# Mutating a minibinder against phosphoheptose isomerase

Target, bacterial phosphoheptose isomerase: MASILAAANLIAEAFKNGHKILLCGNGGSAADCQHMAAEFVGVLRKEFPRAGLPAIALTTDTSFLTAYTNDCGFESVFEHQVKALGQANDVLIGISTSGNSVNVLRAIRAAQSIGMRTIGLTGERGELTTAAEVAICVPSSDTQHIQEAHSAIEHIICELVERSLFASE

Starting binder: GRAEEALKIFKALFFLIDGNEEIQVLFFEYAFDKYADNKDALKIVYSMVKKFVDDNDDDDDSDDIKKLEKLLEKIYKKLSQ

Every structure described here, and every gain, loss or neutral effect, was a computational estimate rather than a measurement.

## Helices 2 and 4, near target R163

The first step mutated the binder from K to S at position 67, which was predicted to be neutral. K67, on helix 4, had placed a positive charge near target R163, whereas serine made no lasting contact. A salt bridge between binder R2 and target E148 also disappeared. Removing the like charge brought no net benefit, and the starting design stayed.

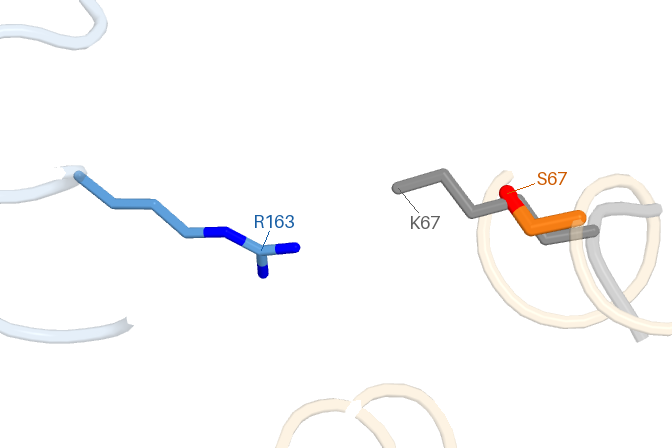
K to S at position 67 near target R163, with the old side chain in gray, the new one in orange and target residues in blue. Throughout, dashed lines are the polar contacts of just the one model drawn; the text goes by what most predictions agree on, which may be fewer bonds.

With L to F at position 26, predicted affinity was lower. L26, on helix 2, had rested against target I156, E159, L160 and R163. The variant could not be placed reliably, so its contacts were unknown, but a rigid aromatic ring may have been too bulky for the site. It was discarded.

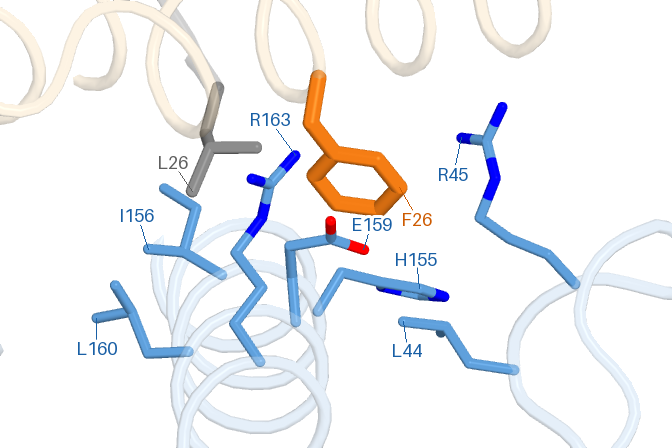
L to F at position 26, with target residues including I156, E159, L160 and R163.

Combining A to F at position 12 with L to Q at position 26 gave a large predicted loss. A12, on helix 1, had only grazed target P139, and again no trustworthy binding geometry emerged. A polar amide might have suited target I156 and L160 poorly, or the added ring might have crowded helix 1. The two effects could not be separated, and neither mutation was kept.

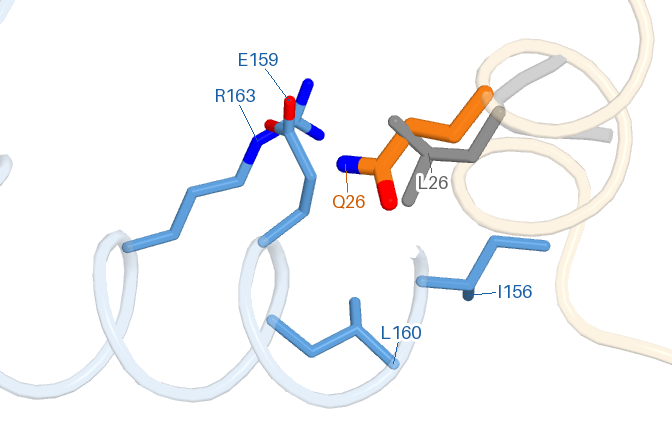
L to Q at position 26, with the variant laid onto the earlier design's pose beside target I156, E159, L160 and R163.

## Helices 1 and 2, along target residues 145 to 163

F to N at position 10 left predicted affinity about the same. The ring on helix 1 had leaned on target A152, while the smaller, polar asparagine only brushed target E148, A149 and A152. Binder Y30 picked up a contact with target S151. The ring therefore seemed dispensable, but with nothing gained, the starting design remained.

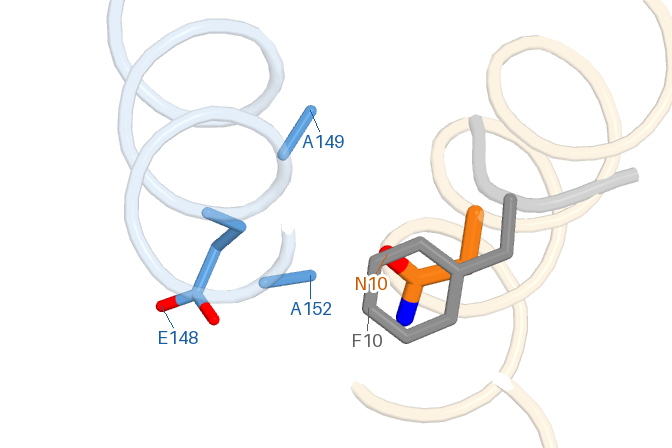
F to N at position 10, with target E148, A149 and A152.

The variant with L to I at position 26 was expected to be a stronger binder. Isoleucine touched the same target residues as leucine: I156, E159, L160 and R163. The contacts alone did not explain the gain, though branching closer to the backbone may have fitted this surface more snugly. This became the best design so far.

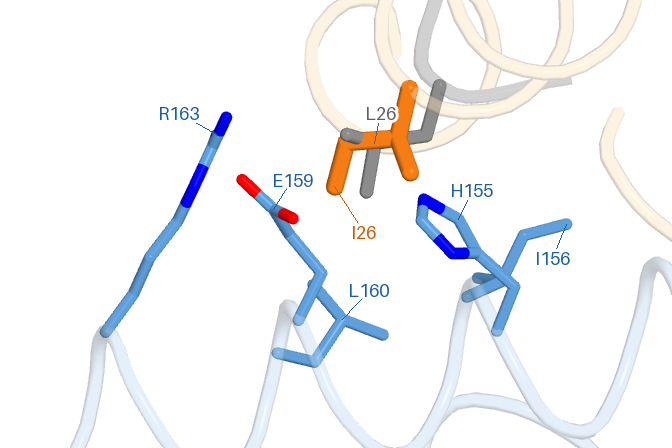
L to I at position 26, with target H155, I156, E159, L160 and R163.

L to M at position 13 produced a large predicted gain. Leucine, on helix 1, had covered target A149 and I153, and methionine kept both while also reaching A152. Its longer, flexible chain probably settled better over the shallow surface formed by the small alanines.

Neighboring contacts shifted too. Binder K8 took over from E5 in hydrogen bonding to target H145, and E5 ended up near the negative target E148. Binder I9 lost touch with target H145, and binder L16 lost a backbone hydrogen bond to target M1. M13 was carried forward with I26.

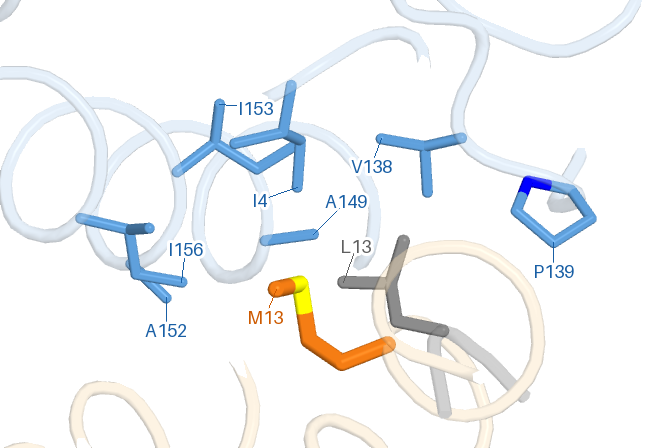
L to M at position 13, with target residues including A149, A152 and I153.

## The edges, near target P139 and R163

A to I at position 12, together with N to S at position 38, was predicted to be neutral. Alanine had lightly touched target V138, P139 and A149, while isoleucine sat firmly against P139 and H145. Position 38, in a binder loop, made no persistent contact with either side chain. Binder L16 regained its backbone bond to target M1, and binder I23 reached target L5. The extra contacts brought no clear advantage, so the pair was left out.

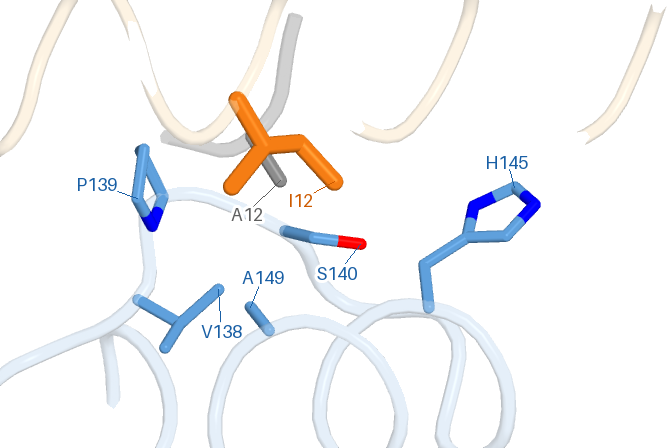
A to I at position 12, with target V138, P139, S140, H145 and A149.

The next step paired L to Y at position 16 with E to D at position 22, and the result was far inferior by the score. L16, on helix 1, had lain against target V138 and P139. Tyrosine instead met target M1, I4 and I136 and hydrogen bonded to the backbone of C137.

On helix 2, E22 had touched target L160 and formed a salt bridge with R163, but aspartate, one carbon shorter, hardly reached R163. Binder I23 also traded target L160 for L5. The lost bridge, the repositioned side chain at 16 or both could have been responsible. Both mutations were dropped.

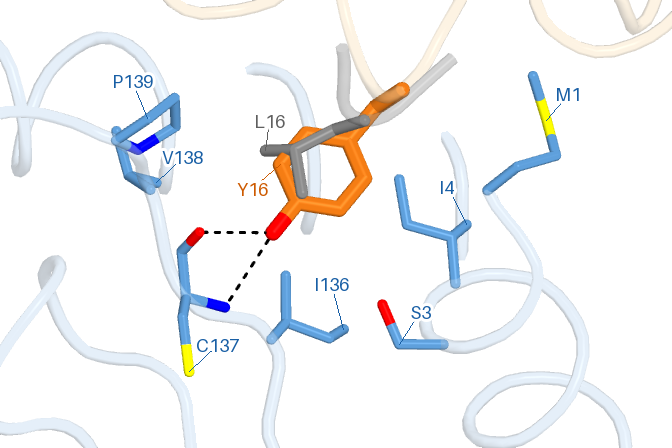
L to Y at position 16, with target residues including M1, I4, I136, C137, V138 and P139.

V to E at position 25 made little difference to predicted affinity. Valine, on helix 2, had no regular partner on the target, whereas glutamate formed a salt bridge with target R163. Meanwhile, binder L16 lost contact with target P139. A second acid for an arginine already paired with binder E22 may have had little to add, and it was not adopted.

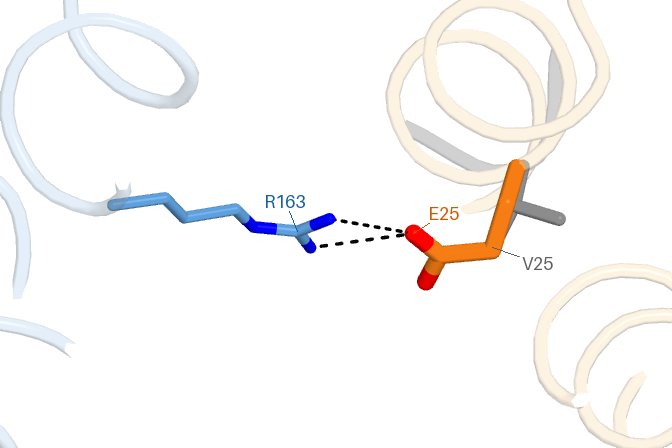
V to E at position 25, with target R163.

Trying V to E at position 25 alongside K to R at position 67 was also predicted to be neutral. The new bridge to target R163 reappeared, as did the loss of binder L16's contact with target P139. Arginine at 67 simply kept a positive charge near target R163, as lysine had. The best design so far was unchanged.

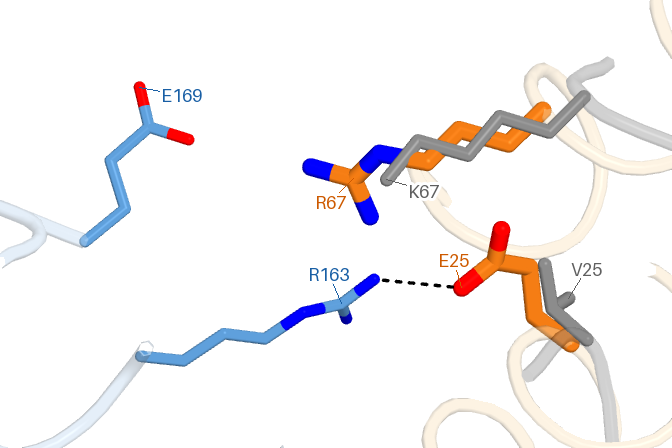
K to R at position 67 and V to E at position 25, with target R163 and E169.

## The start of helix 1, facing target H145 and E148

For K to T at position 8, predicted affinity held roughly level. Lysine had both lain against target H145 and hydrogen bonded to it, and the shorter threonine kept only the packing. That bond apparently contributed little. K8 stayed.

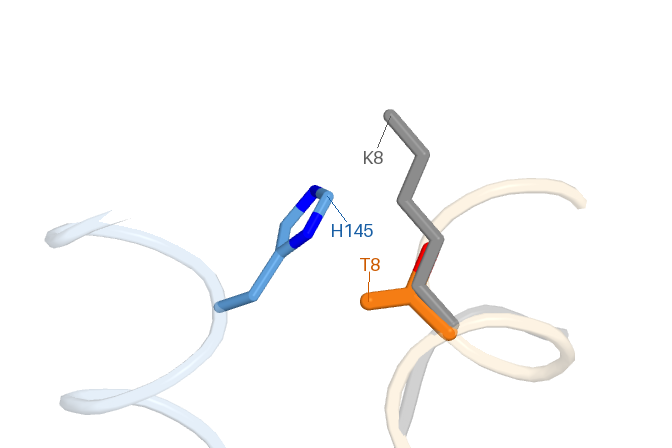
K to T at position 8, with target H145.

E to I at position 5 was predicted to be deleterious. Glutamate had been close to the like charge of target E148, while isoleucine just skimmed target H145. Binder A12 and F15 settled against target P139, and binder L16 recovered its backbone bond to target M1. Binder K8 lost its hydrogen bond, although the previous step had suggested that this mattered little.

These contacts gave no clear explanation, since removing a repulsion should have helped. Possibly this polar edge favored a long, charged side chain over a branched hydrophobic one. The mutation was set aside.

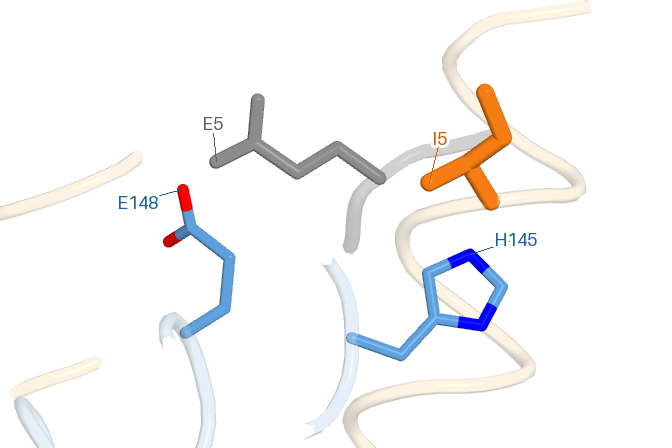
E to I at position 5, with target H145 and E148.

## Helix 2, against target I156 and L160

I to M at position 26 was expected to give a weaker binder than the best design so far. Methionine retained the contacts with target I156, E159, L160 and R163, but its surroundings changed. Binder E22 came away from target L160, E29 approached the like-charged target E159, and Y30 touched target S151. On helix 1, K8 lost its bond to target H145, and E5 moved away from target E148.

I26 was retained. Taken with the leucine and phenylalanine results, this suggested that the site preferred a compact, branched shape, even though methionine had suited position 13.

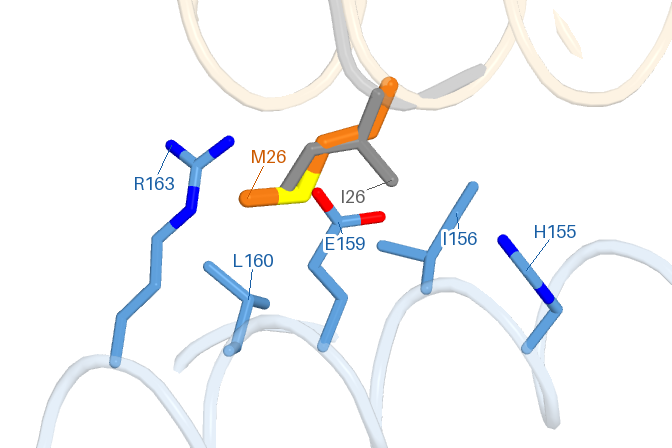
I to M at position 26, with target H155, I156, E159, L160 and R163.

## Helix 1 at target E148, and helix 3

Predicted affinity was higher with E to R at position 5 plus I to L at position 9. Arginine replaced the like-charge pairing with a salt bridge to target E148. At position 9, isoleucine had pressed on target E148, whereas leucine rested on A149, a more natural partner for a hydrophobic side chain. Binder K34 lost its own bridge to target E148, and binder L16 left target P139.

The charge reversal was a plausible contributor, but neither mutation was tested alone, so the credit belonged to the pair. Both were carried forward.

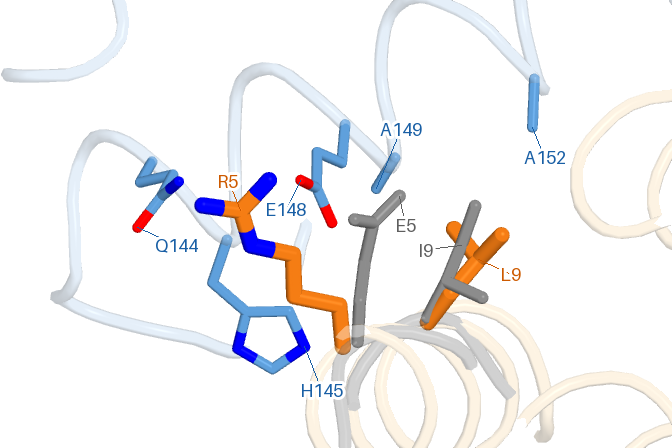
I to L at position 9 and E to R at position 5, with target Q144, H145, E148, A149 and A152.

D to E at position 54 was predicted to be neutral. Neither acid at this helix 3 position made sustained contact with the target, so an extra carbon presumably had little to affect. D54 was kept.

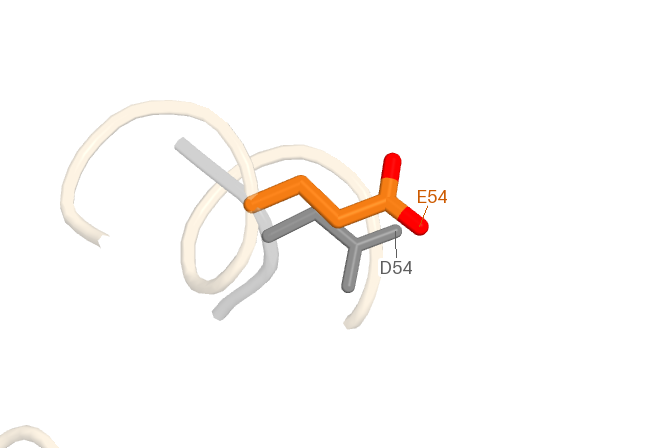
D to E at position 54, with no target residue close enough to be drawn.

## What the target wanted from a binder

The best design overall carried R5, L9, M13 and I26. It had a confidently modelled interface and was expected to be a much stronger binder than the starting design.

Its sequence: GRAERALKLFKAMFFLIDGNEEIQVIFFEYAFDKYADNKDALKIVYSMVKKFVDDNDDDDDSDDIKKLEKLLEKIYKKLSQ

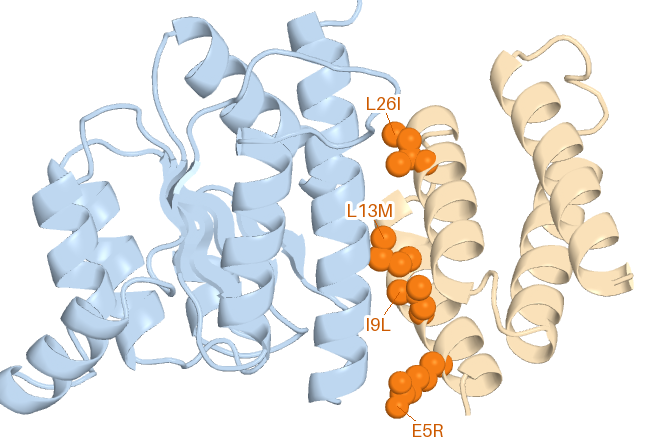
The whole final complex, with the target in pale blue, the binder in pale orange and side chains that differ from the start as orange spheres.

The predictions favored hydrophobic side chains from binder helices 1 and 2, laid along the target's helical surface from A149 to L160. The clearest preferences were flexible methionine at 13, over target A149, A152 and I153, and compact isoleucine at 26, against target I156 and L160 and the flanking E159 and R163. Binder I23, F27 and Y30 completed that surface, although they were never varied. Binder L16 lay beside it on target I136 and V138.

At the ends, the favored design offered complementary charges: binder R5 for target E148, introduced together with L9 over target A149, and binder E22 for target R163.

The predictions argued against phenylalanine or methionine at 26 and isoleucine at 5. They also strongly disfavored F12 with Q26, and Y16 with D22, as pairs. The mutations tried at binder positions 8, 10, 25, 38, 54 and 67, and isoleucine at 12, changed little, so an added contact or salt bridge was not in itself enough to raise predicted affinity.